Minibinder changes against a Haloferax beta-propeller domain

The target is an HVO-0234-like beta-propeller domain-containing protein from Haloferax, and the binder is a 77-residue minibinder.

Target sequence: MADFDLSIDEKRVYADKTGKKTVYVAASVGVVGVDVSDNLVGGFRIDHRCDPRDVAGSPGEVAVATADDVLLVQGDDYHELGFGPTTTVGFHRNRVVAADETGRIARFDESGWTDIGEVGEVRALDGSLVAAEDGVYRISDEGLTHVGLDDAHDVSDPAGRLGAAEGTPLAATEFGLYTLGNGWMDAIDGRMTAVASMPDGRAHAVGPDGIVSREGEVWVSDPIPMDETVVALAHDARAVYAVTDVGTFCVRTTASDWRTQVLGLDAVGVAVR

Starting binder sequence: GPIFSEEEERIIVEVTEILAGVSTALQNGIVIDELEEALDESEEALLALDPKNEDAEKLLLAAGQLRYTWYQKKKAQ

This is the structural model for those sequences.
């Protein structure tokens, strides 16, 4: 029988209709859940105490890299996956991938963790892509393959993350922001530290002067109204989310300006499911 | 919610007084490293309490807000 659980699908449909959701911030003392509706910020709370190092989202799920393990958030519950101390998490075809401080990368499924390979210093995981000290790697059935660039800080691979056919990869590196076409094409020169994108081509990135937004074939400044360092970005269908190192949560839609909420807890990541 | 033990109640009261003092100091333009130390010690004490202690959660969030204020005033110096 290949039928879905109808109640799960109904929950997703109703949540989308209201526009209300929880955005997850990896911050000091734990994961902070921030309730949002479009660009309106509601309440926030320390959803789970831990020492988070990274956070990533996929439909219906959030994964948290912590000093002790990977946590998988399903519904309201946090589940330890048994990876051990973790620095980086991501999703590849809706399965959690994680890396530790030695550069070991593994993927989680119903039989547990399966090793994929090792790189020097893993800085980000998204879809099939790995941002590492010596560039970008791709995850395949045969392991890891270096696919170019150098000194990568972040990657966005919405097609690989979602198991979808569309979504051009982006890589943020010490030397620029790159988009994948017939090879890596230079989009912005200079140190780029974070990137998030959707299959439909919407994208945001963080450079030396703050957030930039992709509008058609150009990138334009889209600064938050705070003089603070943005450390992470996340996208969903309706909004882009940002968090600063000192714990200001930021959200905007295409039709609105940035709205902010000071959480006050130092932060390292933001994710939405 | 969960009921405090006498020790948890003592810690909640003590941290509340410390954070009030930090708030007052910041309002008076006193921006010194000892305030950050007090926030660190308060956070450590609160994290040792039961995770279901709602007063501890509120104080952790309040301490975060005060740390943000301290940081902003420190940066402006």
């Amino acid at each position: 029988m290949a039928d879905f659980d109808l109640s799960i699908d109904e929950k997703r449909v109703y949540a989308d209709k209201t526009g209300k959701k929880t955005v997850y911030v990896a911050a000091s003392v734990g994961v902070v859940g921030v309730d949002v509706s479009d660009n309106l910020v509601g309440g926030f709370r320390i959803d789970h105490r831990c020492d988070p190092r990274d956070v990533a989202g996929s439909p219906g799920e959030v994964a948290v890299a912590t000093a002790d393990d990977v946590l998988l958030v399903q519904g309201d519950d946090y589940h330890e996956l048994g990876f051990g101390p973790t620095t980086t998490v991501g999703f590849h075809r809706n399965r959690v991938v994680a890396a530790d401080e030695t550069g070991r990368i593994a993927r989680f499924d119903e039989s547990g963790w399966t090793d994929i390979g090792e790189v020097g210093e893993v800085r980000a995981l998204d879809g099939s892509l790995v941002a590492a000290e010596d560039g970008v790697y791709r995850i395949s059935d045969e392991g890891l393959t270096h696919v170019g660039l150098d000194d990568a800080h972040d990657v966005s691979d919405p097609a690989g993350r979602l198991g979808a056919a569309e979504g051009t990869p982006l890589a943020a590196t010490e030397f620029g922001l790159y988009t994948l076409g017939n090879g890596w094409m230079d989009a912005i020169d200079g140190r780029m530290t974070a990137v998030a994108s959707m299959p439909d081509g919407r994208a945001h990135a963080v450079g030396p002067d703050g957030i930039v937004s992709r509008e058609g074939e150009v990138w334009v400044s889209d600064p938050i109204p705070m003089d603070e360092t943005v450390v992470a970005l996340a996208h969903d269908a309706r909004a882009v989310y940002a968090v600063t190192d000192v714990g200001t949560f930021c959200v905007r839609t295409t039709a609105s300006d940035w709205r902010t909420q000071v959480l006050g807890l130092d932060a390292v990541g933001v994710a939405v499911r | 919610g969960p009921i405090f033990s006498e020790e948890e109640e003592r810690i909640i009261v003590e941290v509340t007084e410390i954070l009030a003092g930090v708030s007052t100091a910041l309002q008076n333009g006193i921006v010194i490293d000892e305030l950050e130390e007090a926030l660190d010690e308060s956070e450590e004490a609160l994290l040792a309490l039961d995770p279901k202690n709602e007063d501890a959660e509120k104080l952790l969030l309040a301490a975060g807000q005060l740390r943000y204020t301290w940081y902003q005033k420190k940066k402006a110096q």

Every structure and every binding outcome below is computed by a structure prediction model; none has been measured in an assay.

1. The starting binder is the first working design. In its helix 2, L47 touches the target's V29 and R49, and its backbone hydrogen-bonds to R49. In helix 3, L61 rests against the target's F44 and I46. If L47F and L61M were adopted together, would they be worth keeping for binding purposes?
Result: No, binding is predicted to decline sharply, and the working design stays as it was. The model finds no reliable placement for the variant, so there are no new contacts to read. Both changes keep a nonpolar side chain, so size or shape may matter here, but the pair cannot be separated.

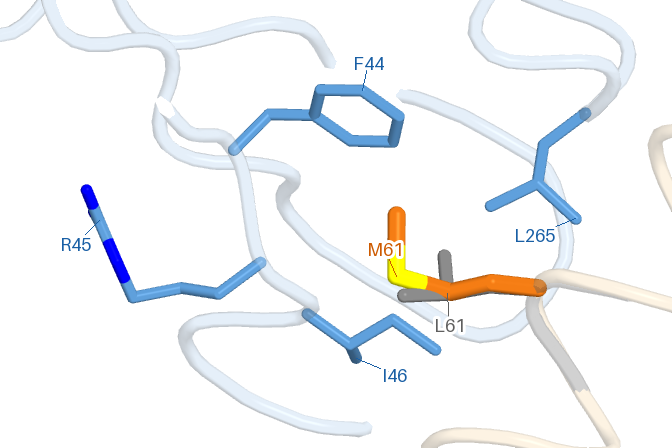
Close-up of L61M laid onto the earlier design's pose, with the old side chain in gray, the new one in orange and target residues F44, R45, I46 and L265 in blue. Throughout, dashed lines are the polar contacts of just the one model drawn; the text follows the consensus of the predictions, so the two can differ.

2. E57, in helix 3, touches the target's I46, and its side chain hydrogen-bonds to the backbone there. Can you please tell me, is the E57K variant better, worse, or the same as the working design for binding the target?
Result: Much worse, by prediction, so E57 stays. The binder no longer settles into a dependable pose. A likely reason is charge: K replaces a negative side chain with a positive one, close to the target's own positive R45 and R49.

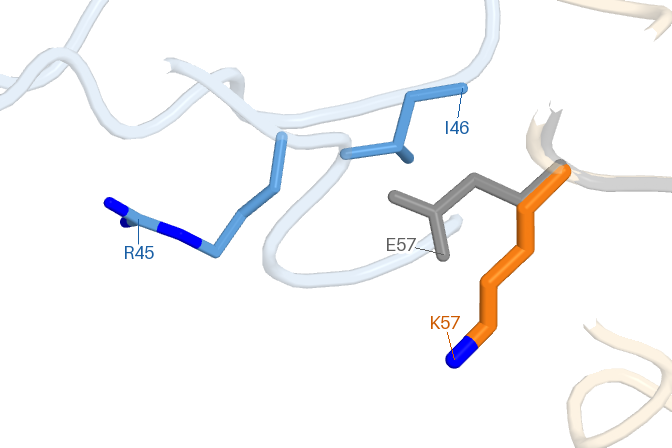
Close-up of E57K laid onto the earlier design's pose, with target residues R45 and I46.

3. Two neighbors in the loop before helix 3 change together: D50W and P51Y. D50 only grazes the target's R49, while P51 sits against it. Is the pair tolerated without loss of affinity?
Result: No, much affinity is predicted to be lost, and the pair is dropped. No trustworthy pose emerges. Two large aromatic side chains may be too bulky for this loop, though the trial cannot say which one does the harm.

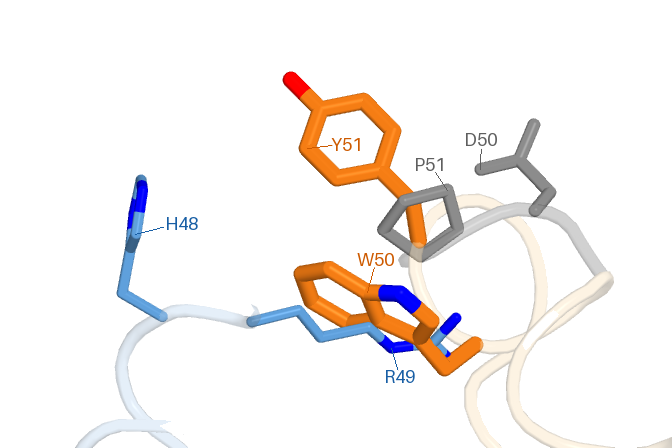
Close-up of D50W and P51Y laid onto the earlier design's pose, with target residues H48 and R49.

4. L47 returns, now as L47W, alongside G64A in helix 3. L47 touches the target's V29 and R49 and gives R49 a backbone hydrogen bond; G64 lies lightly against the target's G264 and L265. Is binding to the target preserved, improved, or reduced following L47W and G64A?
Result: Reduced, the model predicts, and neither change is kept. The contacts cannot be read with confidence. Both new side chains are larger than the old ones, so crowding is a fair guess, with the blame unassigned.

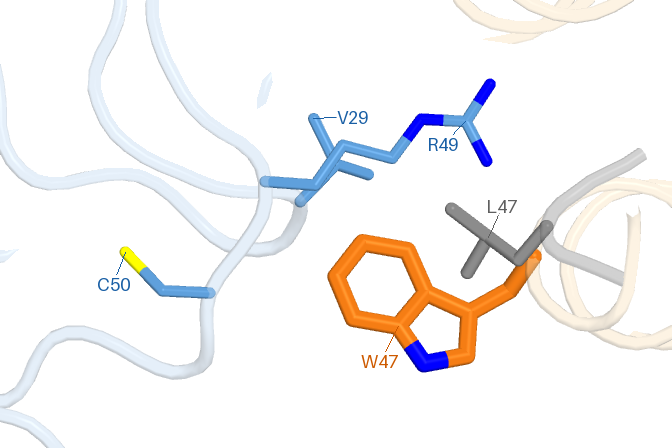
Close-up of L47W, with target residues V29, R49 and C50.

5. Now G64 changes alone, still in light contact with the target's G264 and L265. If G64W were adopted, would it be worth keeping for binding purposes?
Result: No, binding is predicted to decline, and G64 stays. Again no firm pose is found. Since this is a single change, the loss belongs to it: W is the largest side chain and G has none, so there is probably too little room here.

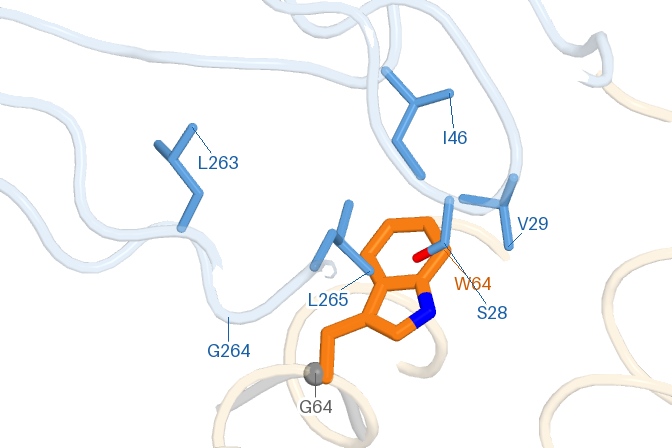
Close-up of G64W laid onto the earlier design's pose, with target residues S28, V29, I46, L263, G264 and L265.

6. Y71, further along helix 3, rests against the target's V246. Can you please tell me, is the Y71R variant better, worse, or the same as the working design for binding the target?
Result: Much better, by prediction, and Y71R joins the working design. R71 still touches V246 and adds a salt bridge with the target's D266. That pairing of opposite charges is the likely reason, and it seems to outweigh a hydrogen bond lost between the binder's Q72 and the target's E228.

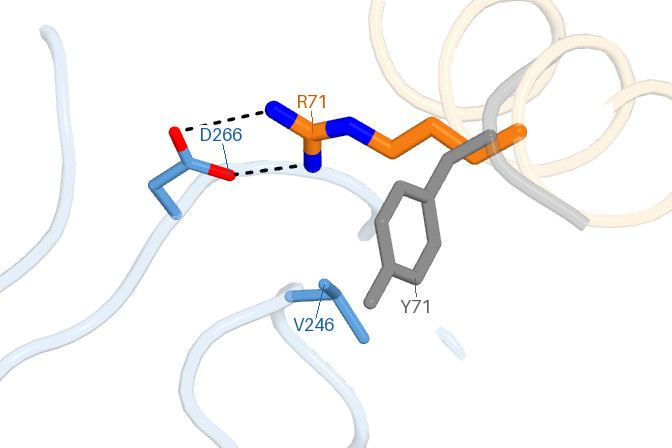
Close-up of Y71R, with target residues V246 and D266.

7. P51E and L61F come together. P51 sits against the target's R49, and L61 against F44 and I46. Is the pair tolerated without loss of affinity?
Result: Yes, tolerated with predicted affinity about unchanged, but the working design is not updated. E51 still touches R49, and F61 spreads over V32, F44, R45, I46 and L265. Meanwhile, the side chains of E57 and Q65 lose hydrogen bonds to the target backbone at I46 and L263. Gains and losses may simply offset each other.

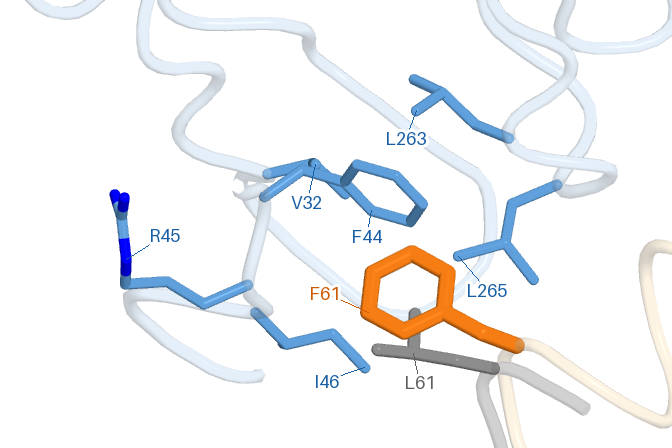
Close-up of L61F, with target residues V32, F44, R45, I46, L263 and L265.

8. T16 is in helix 1 and has no steady contact with the target. Is binding to the target preserved, improved, or reduced following T16I?
Result: Reduced, according to the prediction, and T16 stays. I16 makes no steady contact either. The one recorded difference is elsewhere: Q65 loses its side-chain hydrogen bond to the backbone of the target's L263. How a change in helix 1 would cause that, the contacts do not explain.

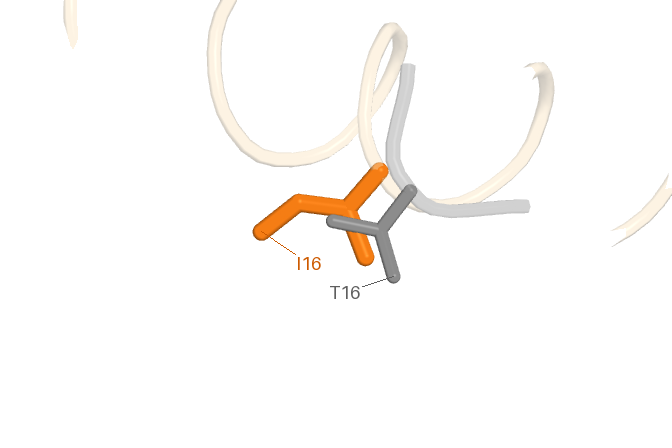
Close-up of T16I, with no target residue close enough to be drawn.

9. L46Q, in helix 2, is paired with Y68N, in helix 3. L46 just brushes the target's R49. Y68 does more: it hydrogen-bonds to E228 and touches E228, V246 and V262. If both were adopted, would they be worth keeping for binding purposes?
Result: No, binding is predicted to decline sharply, and both are left out. The model cannot place the variant reliably. N is smaller than Y and lacks its aromatic ring, which may cost contact with the two valines, but L46Q could contribute too.

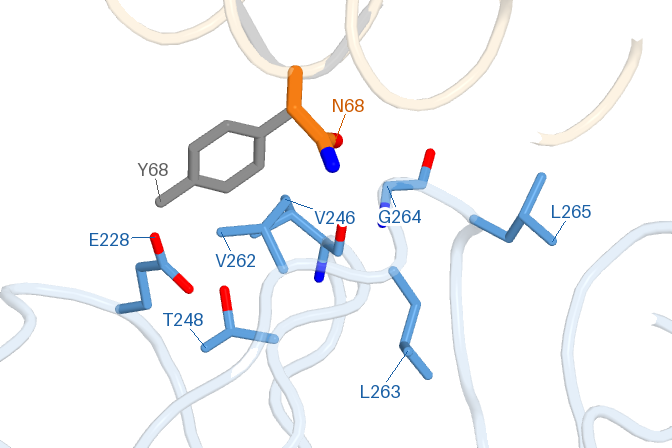
Close-up of Y68N laid onto the earlier design's pose, with target residues E228, V246, T248, V262, L263, G264 and L265.

10. At the start of helix 3, A56F and E57D arrive together. A56 makes only slight contact with the target's R49; E57 touches I46 and hydrogen-bonds to its backbone. Can you please tell me, is this variant better, worse, or the same as the working design for binding the target?
Result: About the same, by prediction, so the working design stands. D57 keeps its touch on I46 and forms a salt bridge with R49, but the bond to the I46 backbone goes. F56 adds little. Trading one polar contact for another may explain the near tie.

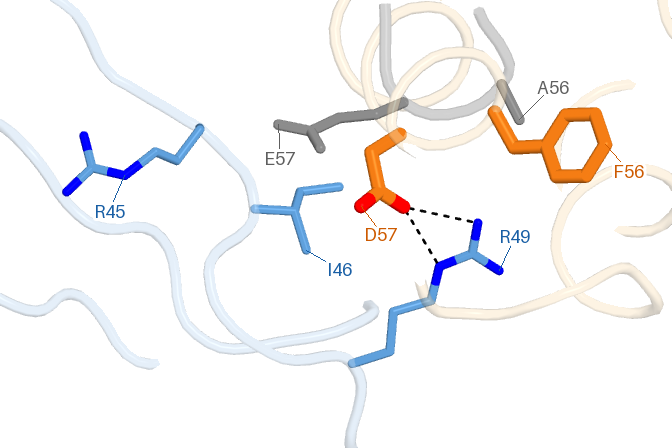
Close-up of E57D and A56F, with target residues R45, I46 and R49.

11. L47F is tried again, this time with R71Q. L47 touches the target's V29 and R49; R71 touches V246 and holds the salt bridge with D266. Is the pair tolerated without loss of affinity?
Result: No, much affinity is predicted to be lost, and both residues stay as they were. No pose can be trusted. Q has no charge, so it cannot form a salt bridge with D266, a plausible part of the loss, though L47F may share in it.

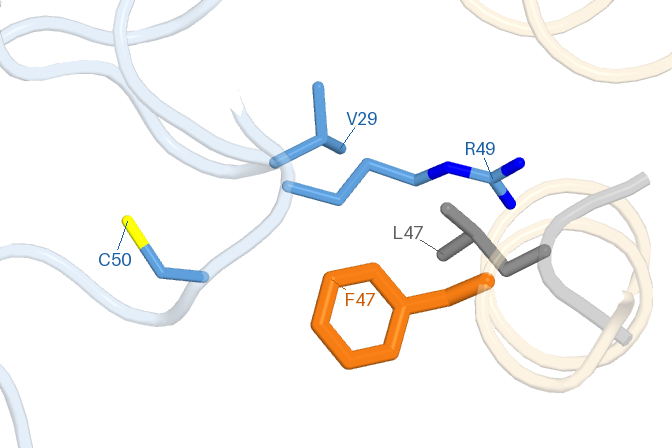
Close-up of L47F, with target residues V29, R49 and C50.

12. I32T, in a loop without steady target contact, is joined by E57N. E57 touches the target's I46 and hydrogen-bonds to its backbone. Is binding to the target preserved, improved, or reduced following this pair?
Result: Improved, the model predicts, and both changes enter the working design. N57 now touches I46 and R49 and hydrogen-bonds to R49, while T32 still meets nothing steadily. The polar, uncharged N may suit this spot, but the two changes were never tested apart.

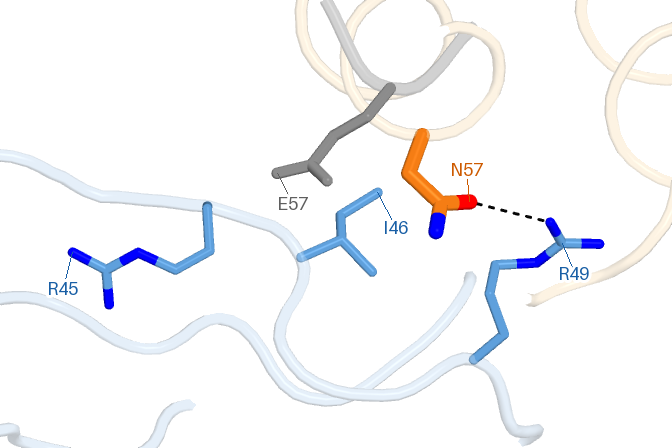
Close-up of E57N, with target residues R45, I46 and R49.

13. G64H and Y68D both fall in helix 3. G64 lies lightly against the target's G264 and L265; Y68 hydrogen-bonds to E228 and touches E228, V246 and V262. If both were adopted, would they be worth keeping for binding purposes?
Result: No, binding is predicted to decline sharply, and neither is kept. H64 rests on L265, but D68 only skims V262 and G264, and R71 loses its salt bridge with D266. A negative D facing the negative E228 is a likely problem, with G64H a possible accomplice.

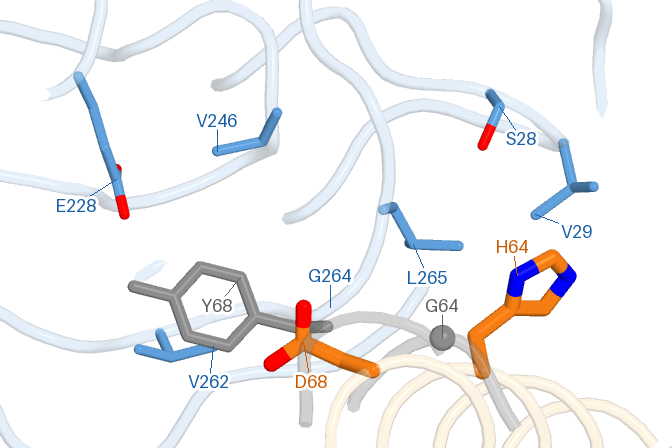
Close-up of Y68D and G64H, with target residues S28, V29, E228, V246, V262, G264 and L265.

14. L49, in the loop after helix 2, makes slight contact with the target's R49. Can you please tell me, is the L49M variant better, worse, or the same as the working design for binding the target?
Result: About the same, by prediction, and L49 remains. M49 makes the same slight contact. Both side chains are nonpolar and similar in size, which fits the lack of change.

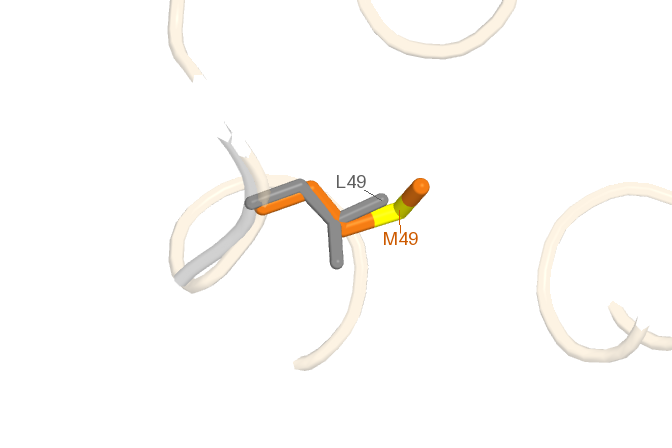
Close-up of L49M, with no target residue close enough to be drawn.

15. P51W, in the loop, comes with G64L, in helix 3. P51 sits against the target's R49, and G64 lies lightly against G264 and L265. Is the pair tolerated without loss of affinity?
Result: No, much affinity is predicted to be lost, and the working design stays. W51 reaches D47, H48 and R49, yet the whole pose shifts: L47 loses V29 and its backbone bond to R49, and N57 loses its bond to R49. Added bulk at one or both positions may push the binder out of place.

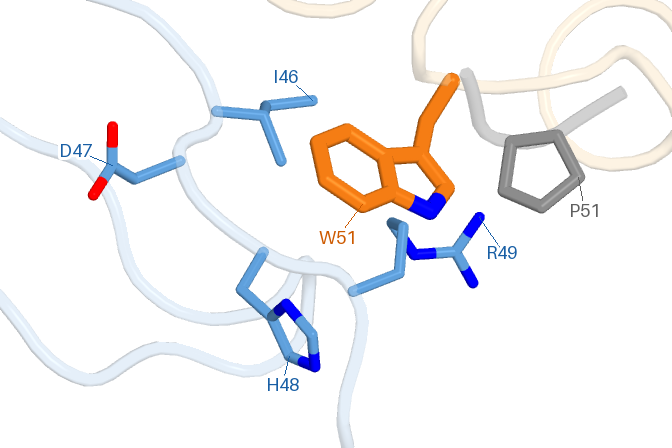
Close-up of P51W, with the old binder laid onto the new pose and target residues I46, D47, H48 and R49.

The overall best is therefore the starting binder with Y71R, I32T and E57N, predicted to bind far better than the start.

Final binder sequence: GPIFSEEEERIIVEVTEILAGVSTALQNGIVTDELEEALDESEEALLALDPKNEDANKLLLAAGQLRYTWRQKKKAQ

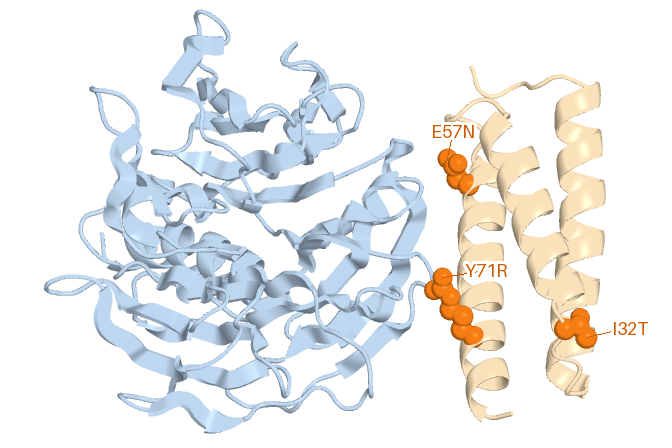
The whole final complex, with the target in pale blue, the binder in pale orange and the side chains that differ from the start as orange spheres.

What does this target want from a binder? The predictions favor a helix 3 that carries most of the interface. Position 71 wants a positive side chain to meet D266, the clearest lesson because Y71R was tested alone. Position 68 appears to want Y, which combines a ring for V246 and V262 with a hydrogen bond to E228; N and D both failed there, though always in company. Position 57 favors a polar side chain without positive charge: K fails alone, D holds even and N comes with a gain, the last two in pairs. Position 61 wants a nonpolar side chain against F44 and L265, and F seems tolerated. Position 64 is best left as G, since W fails alone and A, H and L all sit in losing pairs. In helix 2, L47 looks worth keeping beside V29, as F and W never helped. In the loop, P51 is a safe choice near R49, and large aromatics are best avoided. Finally, T16I warns that a residue far from the target can still matter.